The target is the DUF3427 domain-containing protein from Micrococcaceae; the sequence shown may be one domain of it.

Target: MVNGVVPFDPTNTTALLVTLEKSEKHFSPATMYKDYAISTDEFAWDSQSATTPESPTGQLFQHHEERGRRIVLFARQHRENALGPEPYMCLGTVKYISHEGSKPMHIRWSLDRPMPASMFQIAKIAS

Starting minibinder, the first template: LNLEKEGILLVIFRLEKTKEGAKMESSIRMPKNPSPEVKKDKKIAEEFLKKLYKNFVKEVEKER

This is the structural model for those sequences.
């Protein structure tokens, strides 16, 4: 239905939609620990499973800054609750740091604006 | 969750397939005294919601 990568080319922007809790049937166990905050200003994120570093989408992620492409992170804890869909928090623009692997790429993003502490507590891997 | 005190923008949407086609209900909730960066976020969120709606309309049309 709604995928996690939404390009809107007229404004040269791509939105990343993240649901942090992986209880949805649409997520596999292999992707369960791949979308999380490393710190208040760094986020680990997996591309869609078909994306390679050589693909047009993979290249766009890697080179988005030099191409003037804004990448914006929207995150929520759950897909829905008893009252309906949970709102996404707009965490603002992010910048590519690095990746590992392929199909999917494991990307690290730097947040231009650090996330609030309450959001970091939700988004980090429990330790 | 008191997001107004956290200074972040919220985006809420619901997509629904009806007999008339695609329907989207959405809202953007601004914090009090938003920073210039959050004001830019609002414009981005508006563009995002428009694109989501267009994508959903196309998806529903393919299913008909």
């Amino acid at each position: 239905m709604v995928n996690g990568v939404v390009p809107f080319d007229p404004t040269n922007t791509t939105a990343l939609l993240v649901t942090l809790e992986k209880s949805e049937k649409h997520f596999s166990p292999a992707t369960m620990y791949k979308d999380y905050a490393i710190s208040t200003d760094e986020f680990a994120w997996d591309s869609q499973s078909a994306t390679t570093p050589e693909s047009p989408t993979g290249q766009l992620f890697q080179h988005h800054e030099e191409r003037g492409r804004r990448i914006v992170l929207f995150a929520r804890q759950h897909r829905e609750n008893a009252l309906g869909p949970e709102p996404y928090m707009c965490l603002g623009t992010v910048k590519y740091i690095s990746h590992e692997g392929s199909k999917p790429m494991h990307i690290r993003w730097s947040l231009d604006r650090p996330m609030p502490a309450s959001m970091f507590q939700i988004a980090k891997i429990a330790s | 969750l008191n997001l107004e005190k956290e200074g972040i923008l919220l985006v809420i949407f619901r997509l629904e397939k009806t007999k008339e086609g695609a329907k989207m209900e959405s809202s953007i909730r601004m914090p009090k005294n938003p920073s210039p960066e959050v004001k830019k976020d609002k414009k981005i969120a508006e563009e995002f919601l428009k694109k989501l709606y267009k994508n959903f309309v196309k998806e529903v049309e393919k299913e008909r």

All structures here are computed models, and the effect of each mutation on binding is judged in silico by how well a model rates the interface, not by experiment.

## Mutant 1: K51Q

K to Q at position 51, on the binder's first helix, outperforms the template in silico. In the template, K51 lies against F8, on a strand of the target, and Q51 keeps that contact. The mutation removes a positive charge and shortens the side chain while leaving it polar. A neutral side chain may sit more easily beside an aromatic ring and its nonpolar surroundings, though the unchanged contact doesn't show this. Q51 enters the template.

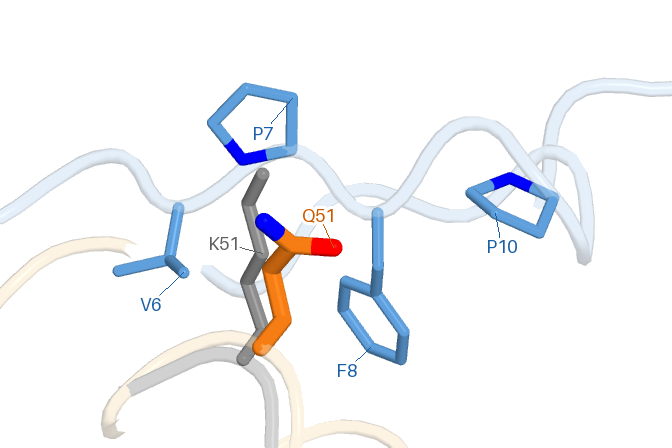
Close-up of K51Q with target residues V6, P7, F8 and P10; the old side chain is gray, the new one orange and the target blue. Here and below, any dashes link polar atoms that lie close in one sampled model; a bond that most other predictions lack is treated as absent in the text.

## Mutant 2: L9F

L to F at position 9, in the loop before the binder's first strand, underperforms in silico. L9 touches C90 on a target strand, and its backbone H-bonds to the backbone of C90. F9 keeps both interactions, and A45 on the helix gains a contact with F74. The loss is therefore not visible in the contacts. One possible reason is size: an aromatic ring is bulkier than leucine and may fit less well here. L9 stays.

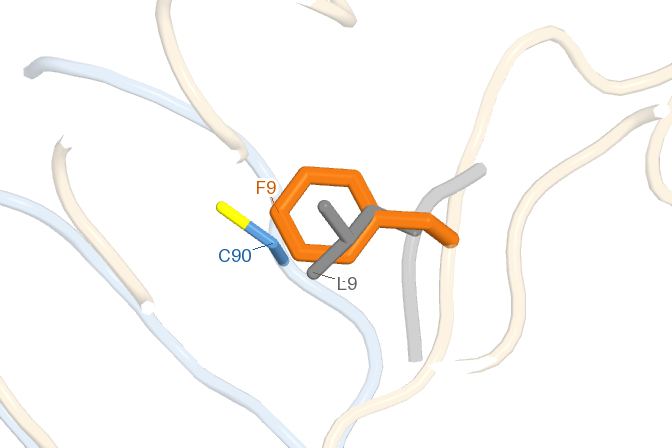
Close-up of L9F with target residue C90.

## Mutant 3: E37L

E to L at position 37, on the helix, comes out behind in the prediction. E37 lies next to R113, in a target loop, and L37 still touches it. What changes is the chemistry: a negatively charged side chain beside a positively charged arginine becomes a nonpolar one. Losing that favorable pairing of charges is a likely reason for the drop, although the model lists no salt bridge here. The template keeps E37.

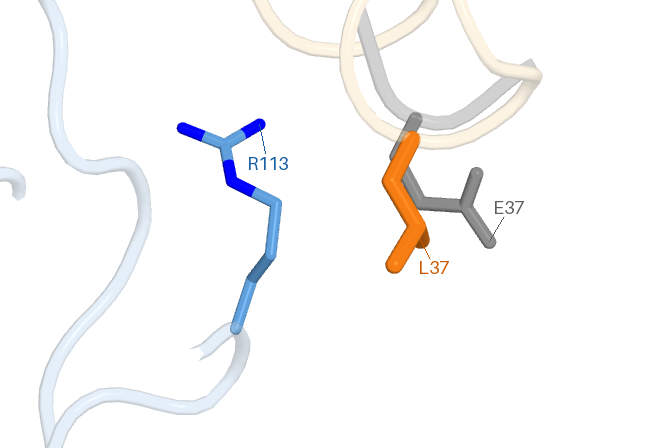
Close-up of E37L with target residue R113.

## Mutant 4: I12R

With I to R at position 12, on the binder's first strand, the modelled interface improves. I12 only touches P87, in a target loop. R12 keeps that contact and adds an H-bond from its side chain to the backbone of P85, while the neighboring F13 gains a contact with the target's V2. A long polar side chain can bond to exposed backbone where isoleucine cannot, which probably contributes to the gain. R12 joins Q51 in the template.

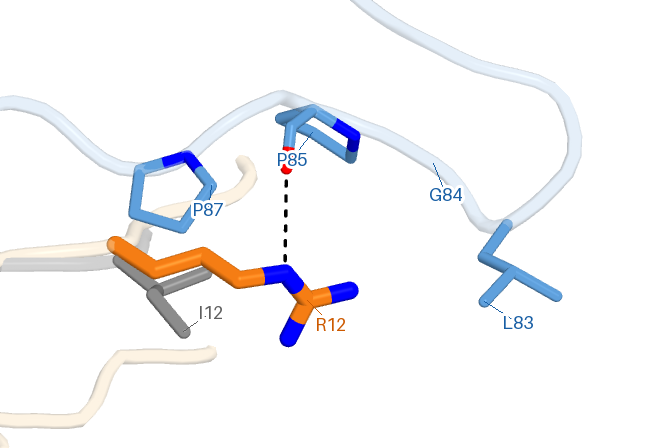
Close-up of I12R with target residues L83, G84, P85 and P87.

## Mutant 5: R12Q

R to Q at the same position 12 leaves predicted binding unchanged. Q12 does what R12 does in the model: its side chain H-bonds to the backbone of P85 and touches P87. Glutamine has no charge, so the positive charge of arginine seems not to be essential here; an H-bonding side chain may be what counts. The template keeps R12.

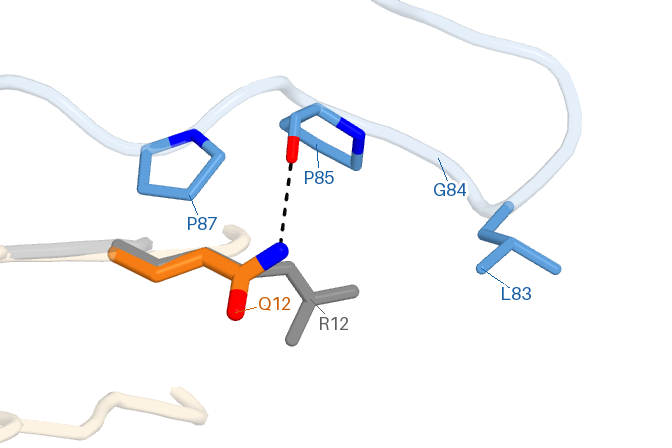
Close-up of R12Q with target residues L83, G84, P85 and P87.

## Mutant 6: R14K

R to K at position 14, further along the same strand, has a neutral predicted effect. R14 touches P85, and K14 does too. Both side chains are long, flexible and positively charged, so the swap changes little in kind, and the even result fits that similarity. R14 remains in the template.

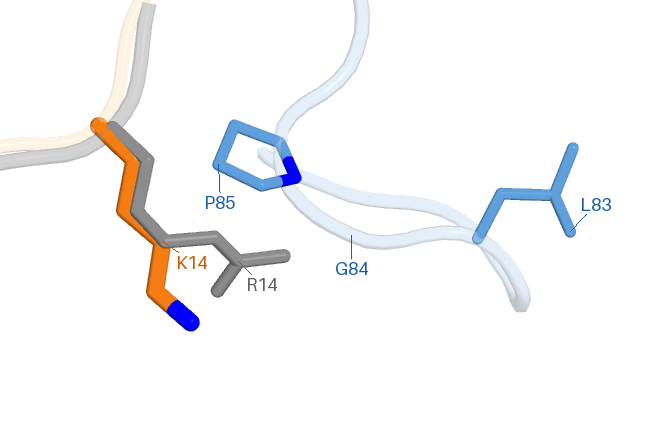
Close-up of R14K with target residues L83, G84 and P85.

## Mutant 7: Q51V

Q to V at position 51, back on the helix, neither outperforms nor underperforms the template. Q51 touches F8, and the smaller, nonpolar V51 still reaches it. Valine gives up any chance of H-bonding, but the model shows no H-bond from Q51 to the target that could be lost. Near F8, a nonpolar side chain thus appears as acceptable as a neutral polar one. Q51 is kept.

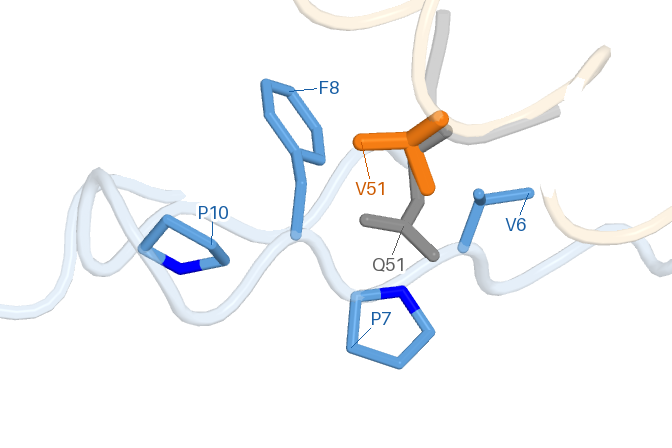
Close-up of Q51V with target residues V6, P7, F8 and P10.

## Mutant 8: E59Q

E to Q at position 59, near the end of the helix, leaves the prediction level with the template. The side chain of E59 H-bonds to the backbone of M1, at the very start of the target, and Q59 has no steady contact with the target at all. Elsewhere, L15 loses its contact with V2, and E47 loses both its H-bond to T11 and its contact with that residue. The contacts would suggest a cost, but none is predicted, so the interaction with M1 probably contributes little. E59 stays.

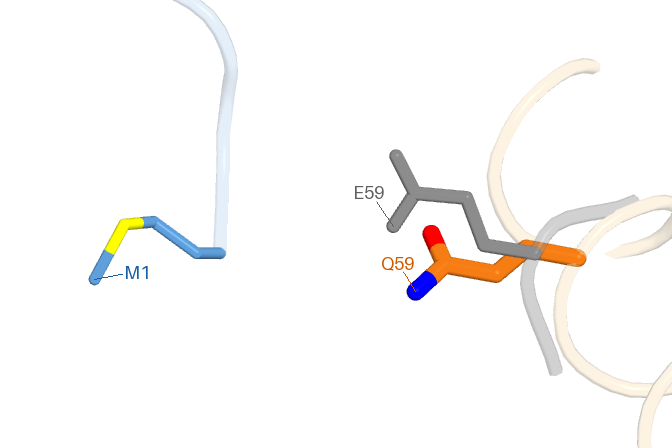
Close-up of E59Q with target residue M1.

## Mutant 9: I44F

I to F at position 44, in the middle of the helix's contact face, reduces predicted binding. I44 rests against R70 and V72, on target strands. F44 keeps both contacts and adds T93, yet E47, one turn along the helix, loses its salt bridge with R70. The larger ring may disturb its surroundings, and the lost charge pairing is a plausible part of the cost. The template retains I44.

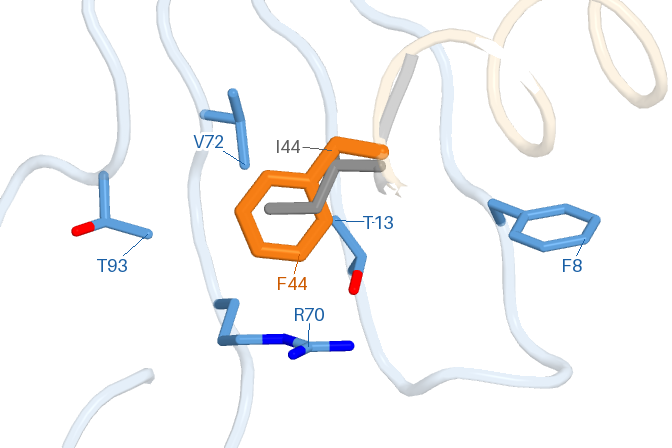
Close-up of I44F with target residues F8, T13, R70, V72 and T93.

## Mutant 10: V11M

V to M at position 11, on the first strand, makes no real difference to the prediction. V11 touches F74, and its backbone H-bonds to the backbone of Y88. M11 keeps both and also touches Y88 with its side chain, while R12 gains a contact with P85 and A45 one with F74. These extra contacts bring no predicted benefit, and the model doesn't show why. Methionine is, like valine, nonpolar, so the character of the position is preserved. V11 stays.

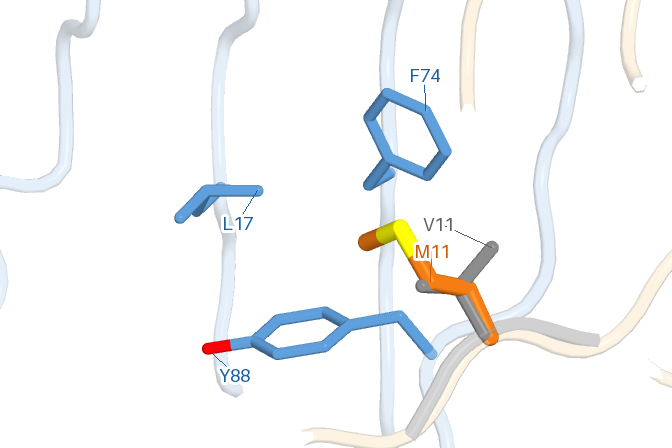
Close-up of V11M with target residues L17, F74 and Y88.

## Mutant 11: A45M

With A to M at position 45, on the helix facing F74, the modelled interface deteriorates sharply. A45 makes only a slight contact with F74; M45 touches both F74 and C90. L1 also gains a contact with S118, but V11 loses F74, I44 loses V72 and E47 loses F8. The long side chain probably takes up room that its neighbors need, so its own new contacts come at their expense. The template keeps A45.

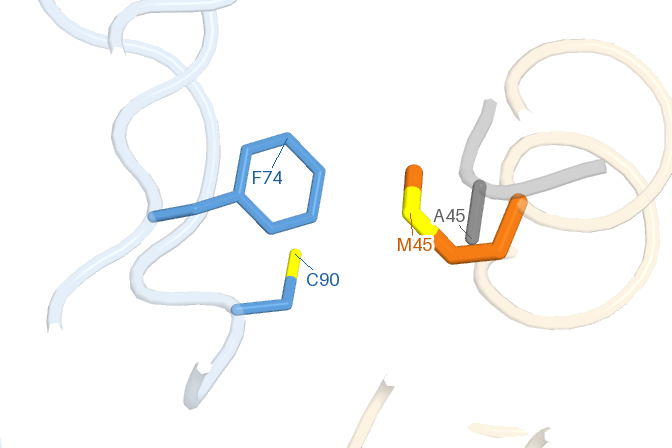
Close-up of A45M with target residues F74 and C90.

## Mutant 12: L3Y

L to Y at position 3, in the binder's N-terminal loop, performs on a par with the template in silico. L3 touches M89, on a target strand, and Y3 does the same. The new side chain is larger and aromatic and carries a hydroxyl group, but it is still largely nonpolar where it can meet methionine. That may be enough to hold the position steady. L3 is kept.

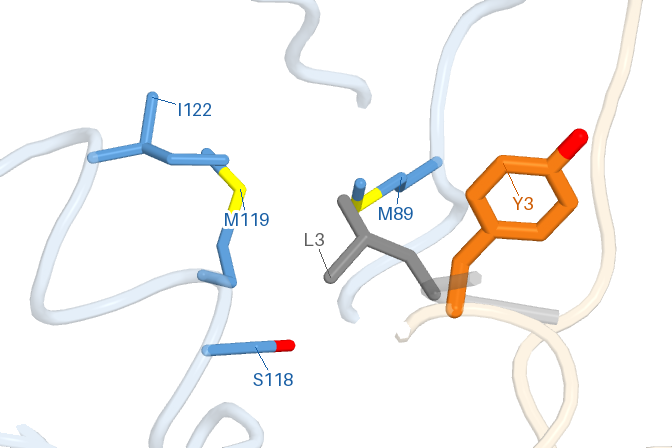
Close-up of L3Y with target residues M89, S118, M119 and I122.

## Mutant 13: D41W

D to W at position 41, near the start of the helix, has a strongly negative predicted effect. D41 touches C90 and forms a salt bridge with R113. W41 touches more of the target, namely C90, L91, G92 and R113, but it has no negative charge, so the salt bridge is gone. The extra surface evidently doesn't make up for it in the model, and the sheer bulk of tryptophan may add to the cost. D41 stays in the template.

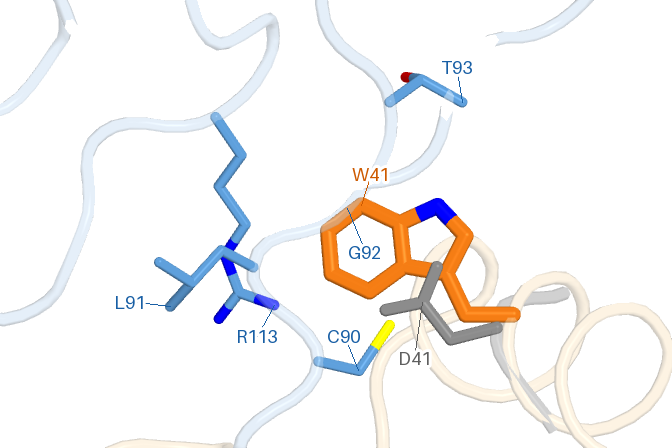
Close-up of D41W with target residues C90, L91, G92, T93 and R113.

## Mutant 14: Q51K

Q to K at position 51 restores the residue of the starting design, now in the presence of R12, and predicted binding is unchanged. K51 touches F8, just as Q51 does. The opposite swap came out ahead in the first mutant, so the advantage of glutamine over lysine is not consistent. It may depend on the rest of the design, or simply be small. The template keeps Q51.

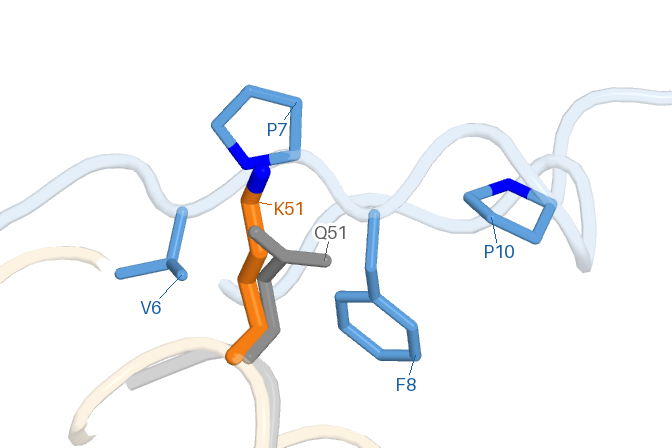
Close-up of Q51K with target residues V6, P7, F8 and P10.

## Mutant 15: L10F

L to F at position 10, at the start of the first strand, gives a result about equal to the template's. L10 touches M89. F10 keeps that contact and reaches P87 as well, and the side chain of R12 gains an H-bond to the backbone of L83. Both residues are nonpolar, which suits methionine and proline, but the added contacts don't turn into a predicted gain. L10 remains.

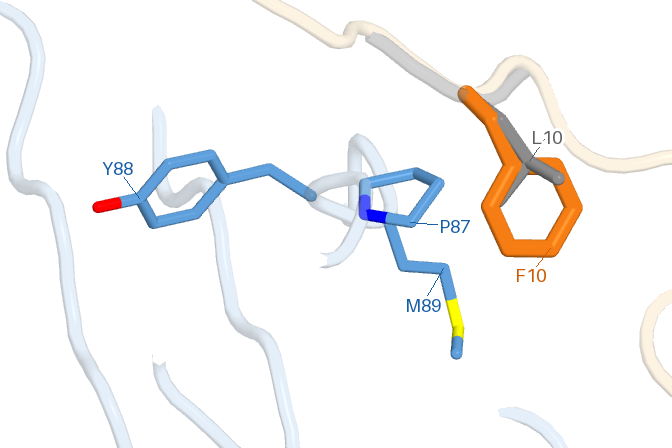
Close-up of L10F with target residues P87, Y88 and M89.

## Mutant 16: V11L

V to L at position 11 also leaves predicted binding where it was. L11 keeps the contact with F74 and the backbone H-bond to Y88, while L15, further along the binder, loses its contact with V2. As with methionine, a somewhat larger nonpolar side chain is tolerated here without being favored. V11 stays.

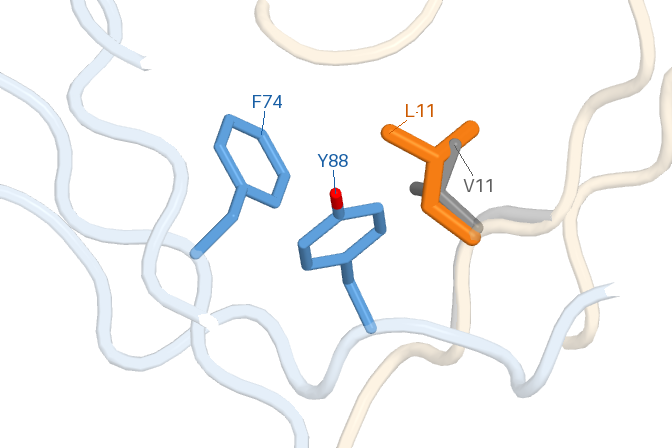
Close-up of V11L with target residues F74 and Y88.

## Mutant 17: F13D

F to D at position 13, on the first strand, falls far behind the template in the prediction. F13 rests against V2 and Y88. D13 has only a marginal contact with P85 and Y88. R14 loses P85, L15 loses V2 and E47 loses its H-bond to T11, while L52 gains V6. A small, charged side chain is a poor replacement for an aromatic one against nonpolar and aromatic neighbors, which likely explains much of the drop. F13 is kept.

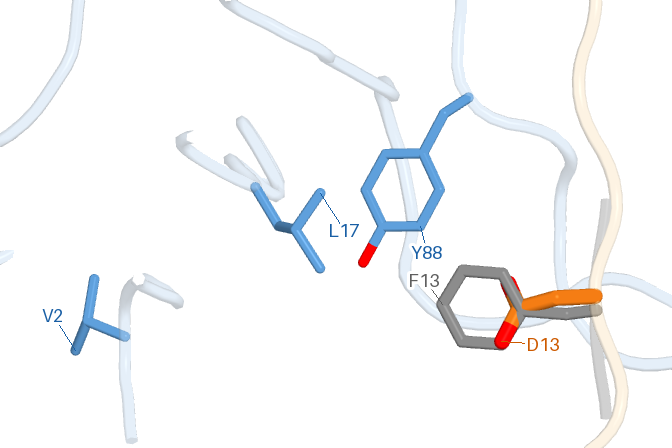
Close-up of F13D with target residues V2, L17 and Y88.

## Mutant 18: F48I

F to I at position 48, on the helix, comes out ahead in the prediction. F48 touches V6, F8, A15, L17 and F74; I48 keeps only V6 and A15. Around it, R12 gains P85, A45 gains F74 and Q51 gains V6, while L15 loses V2. The smaller side chain, still nonpolar, may relieve crowding and let its neighbors come closer, but the contacts alone don't settle this. I48 becomes part of the template.

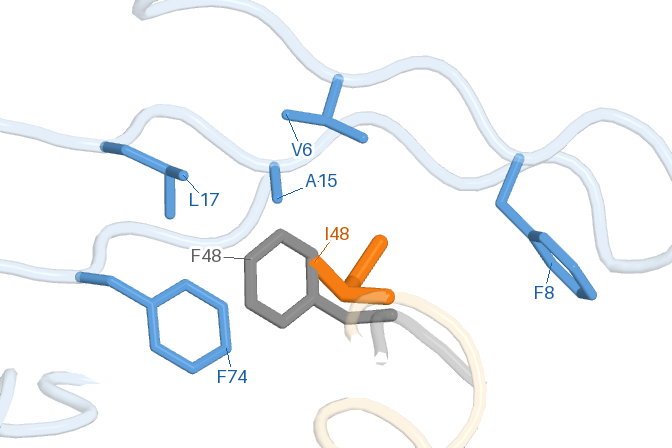
Close-up of F48I with target residues V6, F8, A15, L17 and F74.

## Mutant 19: A45S

A to S at position 45 has no clear predicted effect. A45 touches F74 in the current template, and S45 does so too. Serine is only slightly larger than alanine, so it probably fits the same space, and its hydroxyl group makes no H-bond to the target in the model. The template keeps A45.

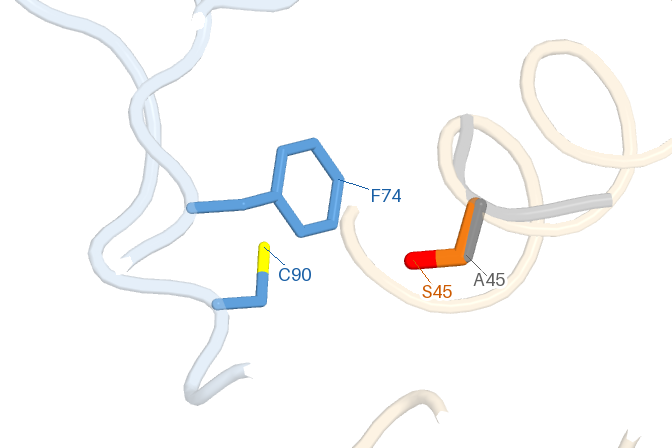
Close-up of A45S with target residues F74 and C90.

## The final design

The best design is the template after F48I. It carries K51Q, I12R and F48I, and is predicted to bind far better than the starting design, with a confidently modelled interface.

Final design: LNLEKEGILLVRFRLEKTKEGAKMESSIRMPKNPSPEVKKDKKIAEEILKQLYKNFVKEVEKER

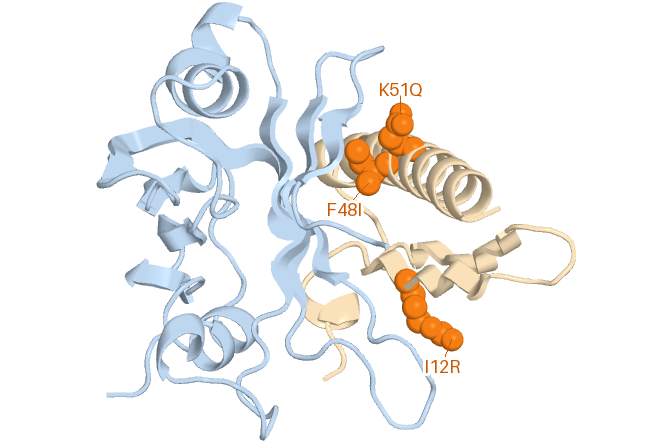
The whole final complex, with the target in pale blue, the binder in pale orange and the side chains that differ from the start as orange spheres.

## What this target wants from a binder

The predictions favor a binder that lays a strand and a helix against the target. On the strand side, the backbones of L9 and V11 H-bond to C90 and Y88. Position 13 needs a large nonpolar side chain such as phenylalanine near Y88, and a small acid there is heavily penalized. Positions 3, 10 and 11 accept several nonpolar side chains, but L9 is better left alone than exchanged for phenylalanine. At position 12, a side chain that can H-bond to the backbone of P85 is favored over isoleucine, and arginine and glutamine serve equally well.

On the helix, acids suit the neighborhood of R113: D41 forms a salt bridge with it and E37 lies beside it, and replacing either with a nonpolar residue costs predicted binding. E47 pairs with R70 and was never mutated itself. Where the helix meets the target's strands, moderate size is preferred: isoleucine over phenylalanine at 44 and 48, and alanine or serine rather than methionine at 45. Position 51, beside F8, is tolerant, and its one gain, from lysine to glutamine, did not hold up when reversed in a later template.

The main thing to avoid is bulk added for the sake of more contacts. I44F, A45M and D41W all touch more of the target at the mutated position, and all are predicted to bind less well.